# Substitutions in a minibinder against an RGS domain-containing protein

The target was an RGS domain-containing protein from Osteoglossocephalai.

Target sequence: LHRSHWRVLKHRKGLSAFRSFLVSEYSEENIDFYLACEDYKSTKSSAEMAVKAQKIFEEFIQSDAPREVNIDQRTRDVTKSNLEQPTRTCFDIAQLRIYTLMEKDCYPRFLRSAANREHSSQKHTAALTLLLDCS

Starting binder: EDPDRDARRAARRIYRRIRKIYQQLVEVEADSDDGSASEQEESLRQAEREIRQLRRAVRRHRFSRSDRRKLARRLDEAQDRIDIRLARIRR

Folding the sequences together gives this model.
Amino acid sequence: LHRSHWRVLKHRKGLSAFRSFLVSEYSEENIDFYLACEDYKSTKSSAEMAVKAQKIFEEFIQSDAPREVNIDQRTRDVTKSNLEQPTRTCFDIAQLRIYTLMEKDCYPRFLRSAANREHSSQKHTAALTLLLDCS
Amino acid sequence: EDPDRDARRAARRIYRRIRKIYQQLVEVEADSDDGSASEQEESLRQAEREIRQLRRAVRRHRFSRSDRRKLARRLDEAQDRIDIRLARIRR
Repeated sequence: LHRSHWRVLKHRKGLSAFRSFLVSEYSEENIDFYLACEDYKSTKSSAEMAVKAQKIFEEFIQSDAPREVNIDQRTRDVTKSNLEQPTRTCFDIAQLRIYTLMEKDCYPRFLRSAANREHSSQKHTAALTLLLDCS
Repeated sequence: EDPDRDARRAARRIYRRIRKIYQQLVEVEADSDDGSASEQEESLRQAEREIRQLRRAVRRHRFSRSDRRKLARRLDEAQDRIDIRLARIRR
């Protein structure tokens, strides 16, 4: 399970601030994809899952997707193959890659950006909470 | 007037190239000490070459002062991470 990965995304104030930071770096598709994958995994109906899987793939994964996320071609190919019979886990590899990239790259910069006071002190506190929860 | 739209598209492409460098760095760091030091060094040197190309692209493009400063900091940080890893490999 991705429990440590989950903690940074459970705080609404922190999530909103982090997403705004990613918009300023032209990379908000990465967090939006992560959240879409979480919604996908909570979907109850198999028919609804199949619809959501196709939408996620077309928007974020396929080559030249309008909001293509930063994953390697091998991950893209595995994800495409998984969609022949969508399961609850079909995006797990791609989702983990995106989470790891954000955790190792974006989070440290987000904290420095918050320290430079582009956001209120409440958003600064949320950024520290996000970092602490990733441990 | 759509010069702002063209500038934003160019900025997004440059930021995307920087994120590919970080993706590569994350993969090197996530592979414990299992990989070949020679392969890790070559991957890091490839990232250095891309950083040099990106520095030139940032200078050539008419970014705002704020964006140029942000991009320079991103490239400096990536270079610092590469330097640390290379020093460990070259011991």

Every structure and every change in binding described here was computed, not measured.

## 1. Y22F/Q23V/D33Y

In the binder's first helix, Y22 lay against target D105 and Q23 against target I71, while loop residue D33 had no lasting contact. The Y22F/Q23V/D33Y variant's predicted affinity rose above the starting design's, making it the current lead.

F22 stayed against D105, and V23 settled against target N70 and L101, although binder R74 lost its salt bridge to target E25. Y33 remained out of contact. Valine may suit the greasy L101 better than glutamine, but no single substitution could be credited.

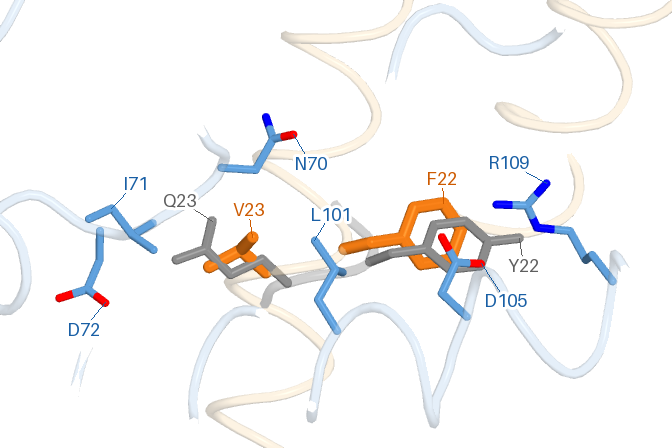
Q23V and Y22F, with old side chains in gray, new ones in orange, and target N70, I71, D72, L101, D105 and R109 in blue. Only one of the repeated predictions is pictured each time, with dashes for its possible hydrogen bonds; some don't hold up in repeat predictions, and the text doesn't count them.

## 2. R16K

Binder R16, in the first helix, formed a salt bridge with target E29 and touched target E68, hydrogen-bonding to its backbone. Bearing R16K, the binder was predicted to bind with about unchanged strength, and the current lead stayed.

K16 formed a salt bridge with E68 instead, so one charge pair probably compensated for the other.

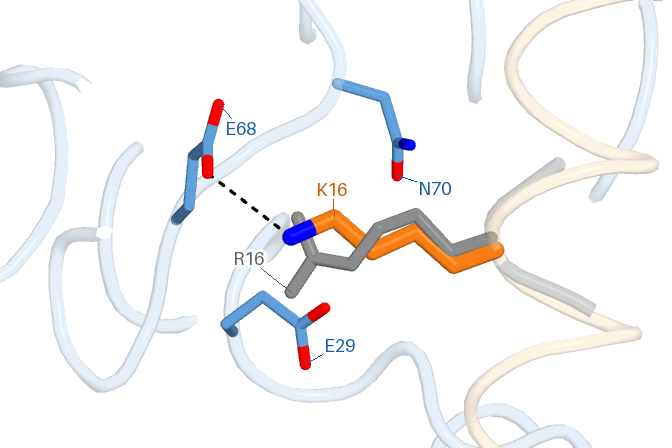
R16K beside target E29, E68 and N70.

## 3. R16H

Histidine next replaced the same arginine, the partner of target E29 and E68. The variant's modelled engagement with the target remained roughly steady, and it was not adopted.

H16 hydrogen-bonded to target N70. Since histidine is mostly neutral, polar contacts could apparently stand in for a salt bridge here.

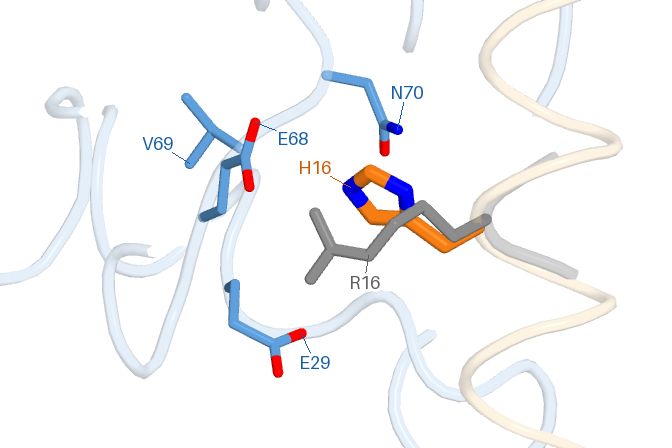
R16H beside target E29, E68, V69 and N70.

## 4. Y15L

Binder Y15, also in the first helix, rested on target E25 and Y26. With leucine there, predicted affinity sank below that of the current lead.

L15 reached Y26 but not E25. Binder R16 also lost its bridge to target E29, while binder K70 gained a hydrogen bond to the backbone of target S24. The broad aromatic ring probably covered this patch better.

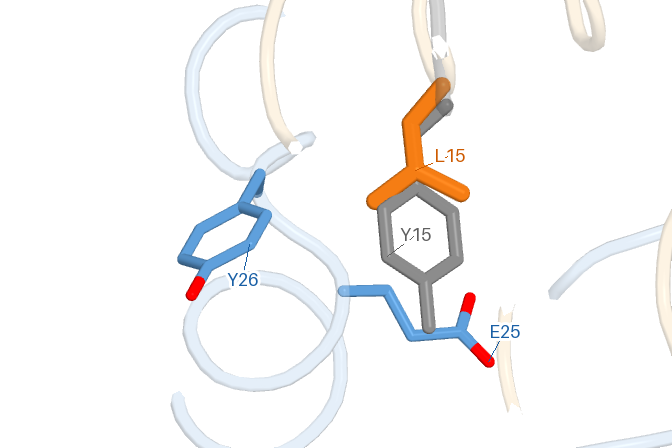
Y15L beside target E25 and Y26.

## 5. R12N

Binder R12, a helical turn earlier, leaned on target Y26, hydrogen-bonded to its backbone and formed salt bridges with target E28 and E29. Bearing R12N, the binder was predicted to bind less strongly.

N12 kept only the contact with the tyrosine. Short and uncharged, it presumably could not replace arginine's reach toward the acidic side chains.

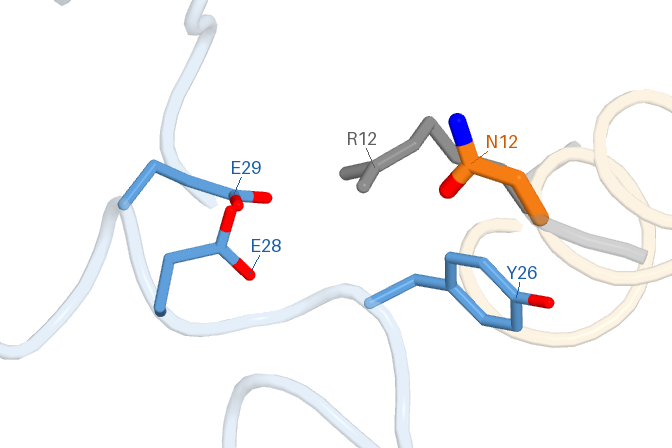
R12N beside target Y26, E28 and E29.

## 6. R16A

This candidate replaced binder R16, still paired with target E29 and E68, with alanine. Its engagement with the target faded in the prediction.

A16 only grazed target N70. Lysine and histidine had each found alternative polar contacts, which a methyl group cannot make, and that may explain the difference.

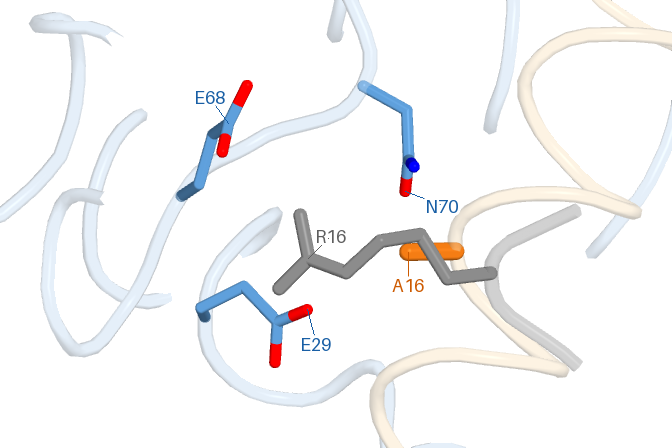
R16A beside target E29, E68 and N70.

## 7. R74Y

In the binder's third helix, R74 formed a salt bridge with target D105 but also pressed against the like-charged target R109. The R74Y variant's computed affinity rose, and it became the current lead.

Y74 hydrogen-bonded to D105 and lay against both residues. Binder E77 gained salt bridges to target R109 and R112, although binder R19 lost one to target E29. Tyrosine probably relieved the repulsion while still giving D105 a hydrogen-bond donor.

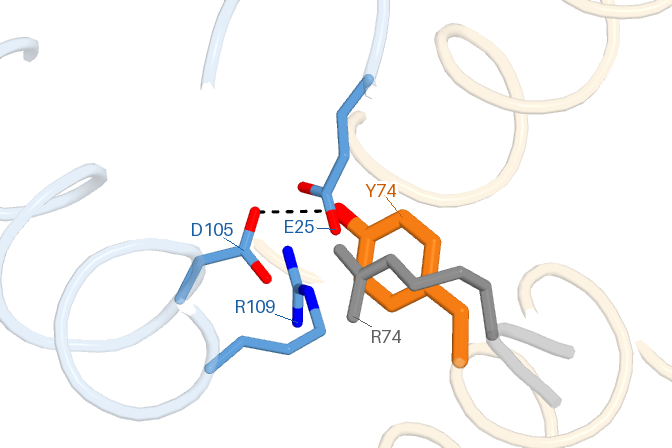
R74Y beside target E25, D105 and R109.

## 8. A11S/R19L/V23I

Along the binder's first helix, A11 touched target Y26, and V23 touched target N70, D72 and L101. Between them, R19 hydrogen-bonded to N70 and the backbone of target E25 and Y26, and lay against target S27. Bearing A11S/R19L/V23I, the binder was predicted to bind far less strongly.

No reliable complex emerged, so new contacts could not be read. Leucine's inability to make arginine's hydrogen bonds was a plausible cause, though not an isolated one.

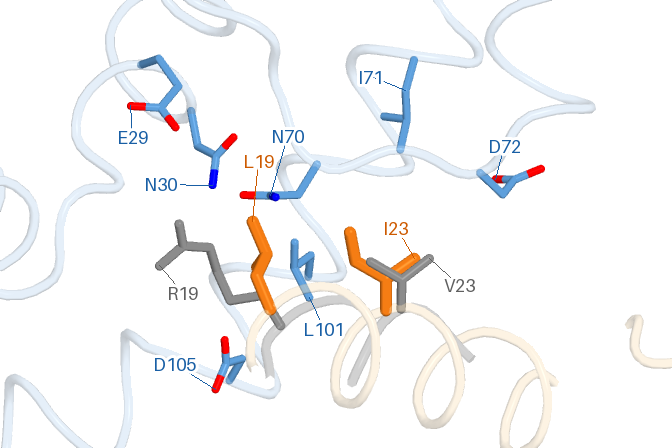
R19L and V23I laid onto the earlier pose, with target E29, N30, N70, I71, D72, L101 and D105.

## 9. A11Y/F22K/Y74H

Binder A11 sat against target Y26, F22 against target D105, and Y74 against both D105 and target R109. The triple variant's predicted engagement faded sharply.

The binder could not be placed with confidence. Crowding at position 11, loss of the ring at 22 or shorter reach at 74 could each have contributed.

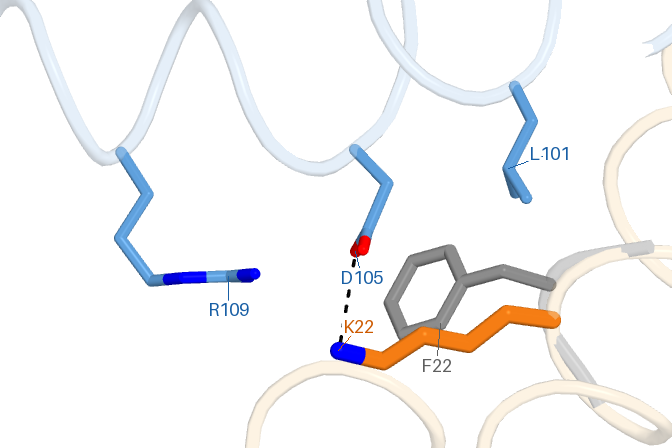
F22K beside target L101, D105 and R109.

## 10. R81Q

Binder R81, in the third helix, hydrogen-bonded to the backbone of target K104. With glutamine there, predicted affinity climbed, and this candidate became the current lead.

Q81 made no persistent contact. Elsewhere, binder R19 gained a salt bridge to target D105, V23 met target I71, and E77 settled against target R109, while binder V26 lost touch with K104. Removing a positive charge near a lysine may have let the helices seat better.

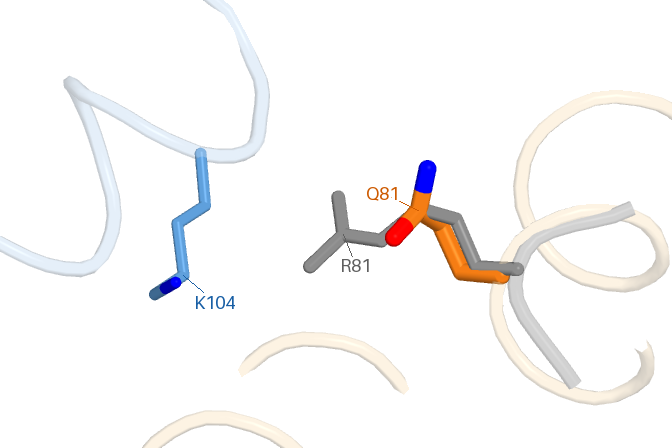
R81Q beside target K104.

## 11. F22W/Y74F

Binder F22 and Y74 both touched target D105, with Y74 also hydrogen-bonding to it and resting on target R109. Bearing F22W/Y74F, the binder was expected to bind far less strongly.

Both new rings kept their neighbours, but F74 lacked the hydroxyl for the hydrogen bond. Binder R19 lost its hold on D105 and target L101, gaining a backbone bond to target Y26. Leaving the aspartate without polar partners was probably costly, though tryptophan's bulk may also have mattered.

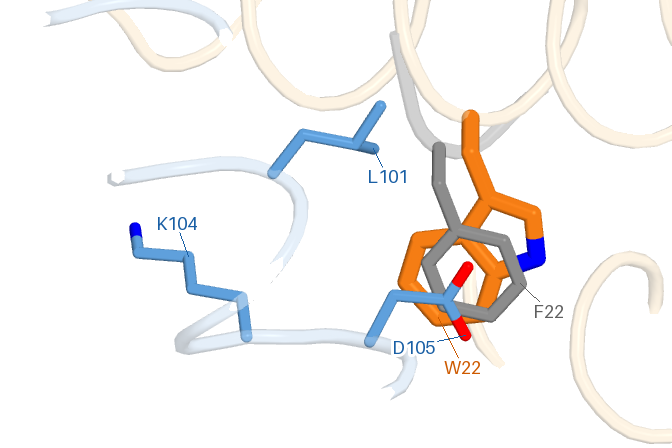
F22W beside target L101, K104 and D105.

## 12. R12K/E27L

In the current lead, binder R12 simply rested on target Y26, and binder E27, further along the first helix, lay against the like-charged target D72. The R12K/E27L variant's modelled engagement faded steeply.

K12 still touched Y26, and L27 touched D72 and target R97. However, binder A11 lost Y26, and R19 again traded target L101 and D105 for the Y26 backbone. Any relief of repulsion was apparently outweighed, and neither substitution could be singled out.

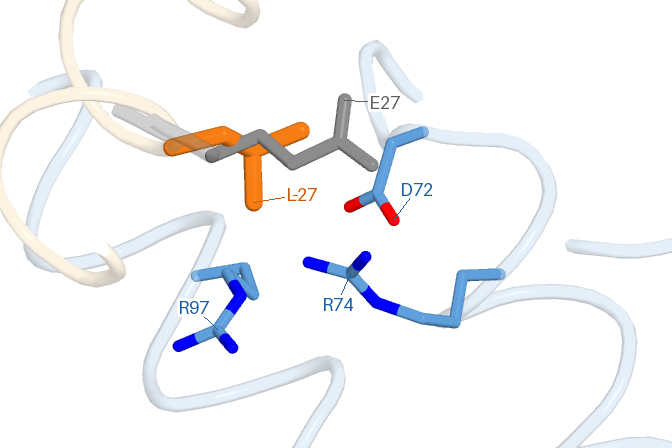
E27L beside target D72, R74 and R97.

## 13. R19Y

Binder R19 now hydrogen-bonded to the backbone of target E25, lay against target S27, N70 and L101, and formed a salt bridge with target D105. With tyrosine there, predicted affinity sank far below the current lead's.

No dependable binding arrangement was found. A rigid, neutral ring probably could not replace a flexible, charged chain among these mostly polar partners, which also fitted the earlier candidate containing R19L.

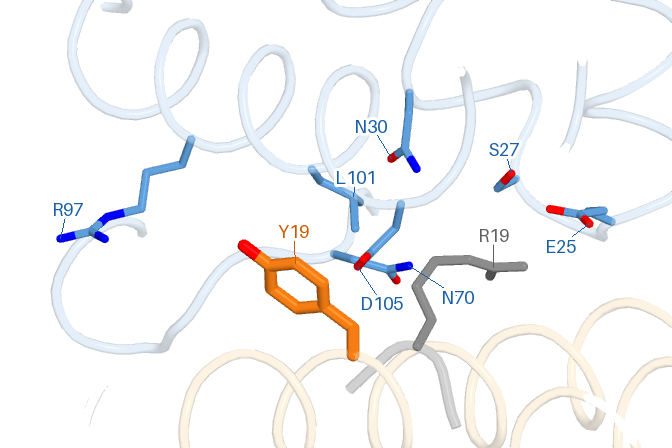
R19Y beside target E25, S27, N30, N70, R97, L101 and D105.

## 14. A10G/R17T/Y74K

Binder A10 and R17, in the first helix, had no regular target contact, whereas Y74 engaged target D105 and R109. Bearing A10G/R17T/Y74K, the binder was predicted to bind much less strongly.

Its placement was uncertain. Lysine would have restored a positive charge beside R109, but glycine and threonine also tend to weaken helices, so the cause remained open.

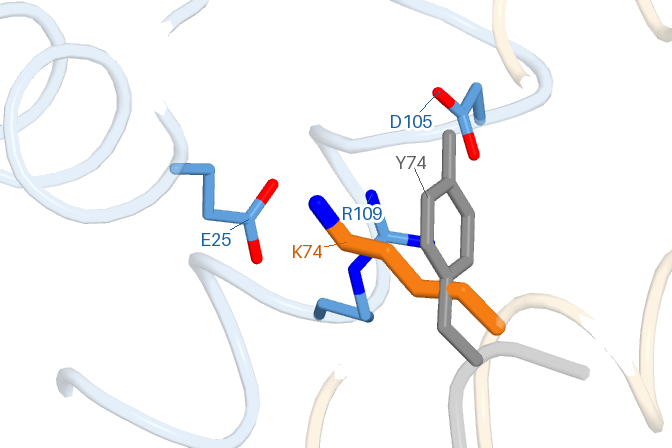
Y74K beside target E25, D105 and R109.

## 15. F22L

This candidate changed only binder F22, which lay against target D105. Its computed engagement with the target fell away sharply.

The binder adopted a different pose, in which L22 had no stable contact. The phenyl ring's size and flat shape may have helped seat the helix, something hydrophobicity alone did not supply.

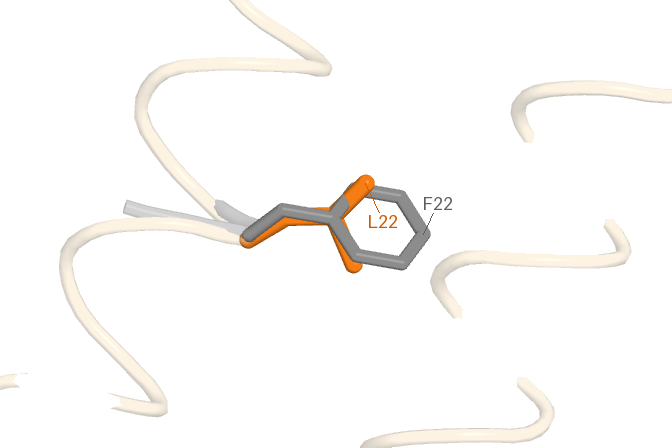
F22L, with the old binder laid onto the new pose and no target residue close enough to be drawn.

## 16. A11W/F22Y

Binder A11 touched target Y26, and F22 touched target D105. The A11W/F22Y variant's predicted affinity dropped far below the current lead's.

No trustworthy complex was obtained. The starting design had accommodated Y22, so suspicion fell more on the bulky W11, although neither substitution was tested alone.

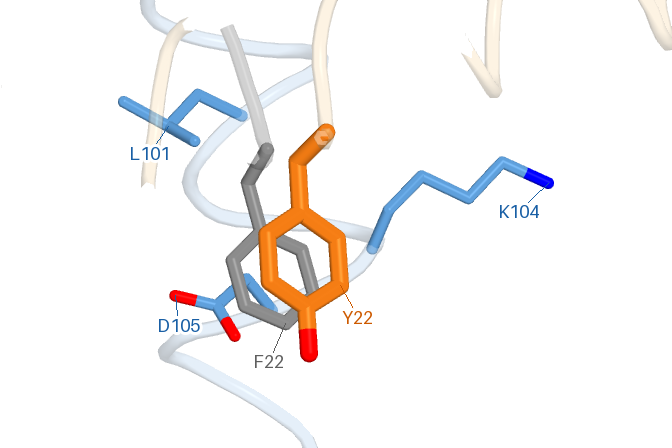
F22Y beside target L101, K104 and D105.

## 17. R12V/E29A/A30L

Binder R12 rested on target Y26, binder E29 formed a salt bridge with target K104, and A30, in the loop after the first helix, brushed target R97. Bearing R12V/E29A/A30L, the binder was predicted to bind far more weakly.

The modelling gave no clear position for it. Shortening residue 12 and removing the charge partner of K104 were both plausible costs, but could not be separated from A30L.

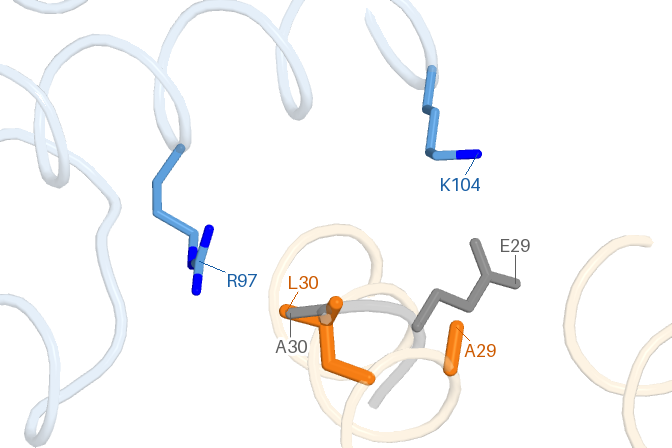
A30L and E29A laid onto the earlier pose, with target R97 and K104.

## 18. A11L/R16K

Binder A11 touched target Y26, while R16 formed a salt bridge with target E29 and a hydrogen bond to the backbone of target E68. The A11L/R16K variant's predicted engagement intensified, and it became the current lead.

L11 lay against Y26, K16 only skimmed target N70, and binder R19 lost its bridge to target D105. R16K alone had been neutral in an earlier lead, which hinted that leucine helped by covering more of the tyrosine ring. The contacts themselves did not fully explain the gain.

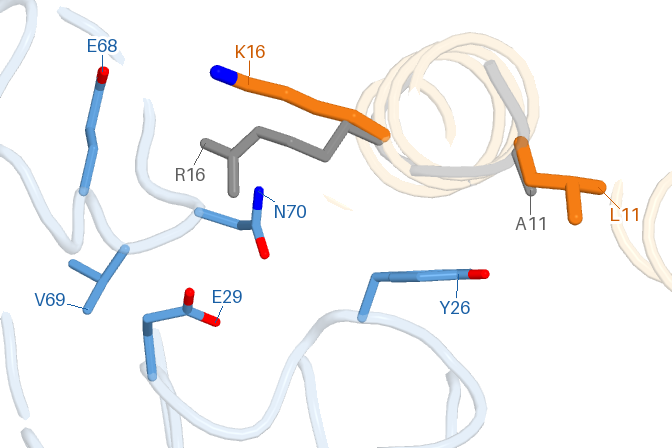
R16K and A11L beside target Y26, E29, E68, V69 and N70.

## What the target favors

The best design was candidate 18, carrying A11L/R16K/Y22F/Q23V/D33Y/R74Y/R81Q. It had a confidently modelled interface and was predicted to bind far more strongly than the starting design.

Final binder: EDPDRDARRALRRIYKRIRKIFVQLVEVEADSYDGSASEQEESLRQAEREIRQLRRAVRRHRFSRSDRRKLARYLDEAQDQIDIRLARIRR

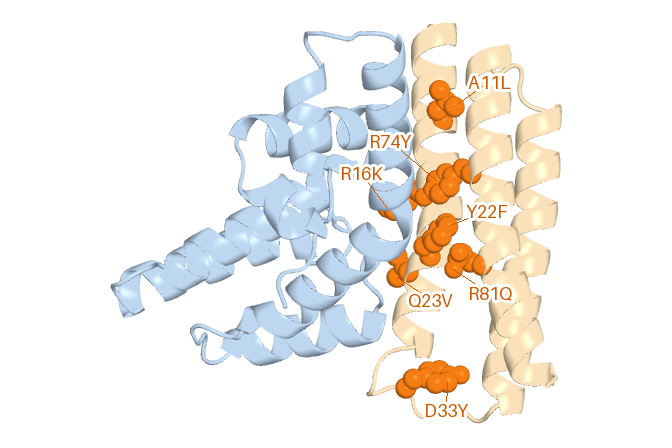
The final complex, with the target in pale blue, the binder in pale orange and side chains that differ from the start as orange spheres.

The predictions favored a first helix that covered target Y26 with binder L11, R12 and Y15: a medium hydrophobic residue, a long arginine and an aromatic ring. They favored arginine at binder position 19, reaching the backbone of target E25, and phenylalanine at 22, against target D105. Binder V23 and V26 supplied compact nonpolar contacts around target L101. Binder position 16 tolerated arginine, lysine or histidine better than alanine.

Around the target's basic residues, the predictions favored neutral or acidic partners. Binder Y74 gave D105 a hydrogen bond without repelling target R109, binder E77 paired with target R109 and R112, and binder E29 paired with target K104. Glutamine was preferred to arginine at binder position 81.

The clearest binder substitutions to avoid were R19Y and F22L, followed by R12N, Y15L and R16A. Large rings at binder position 11 and replacements for Y74 also fared poorly in the predictions, but only in combination with other changes, so those warnings were less certain.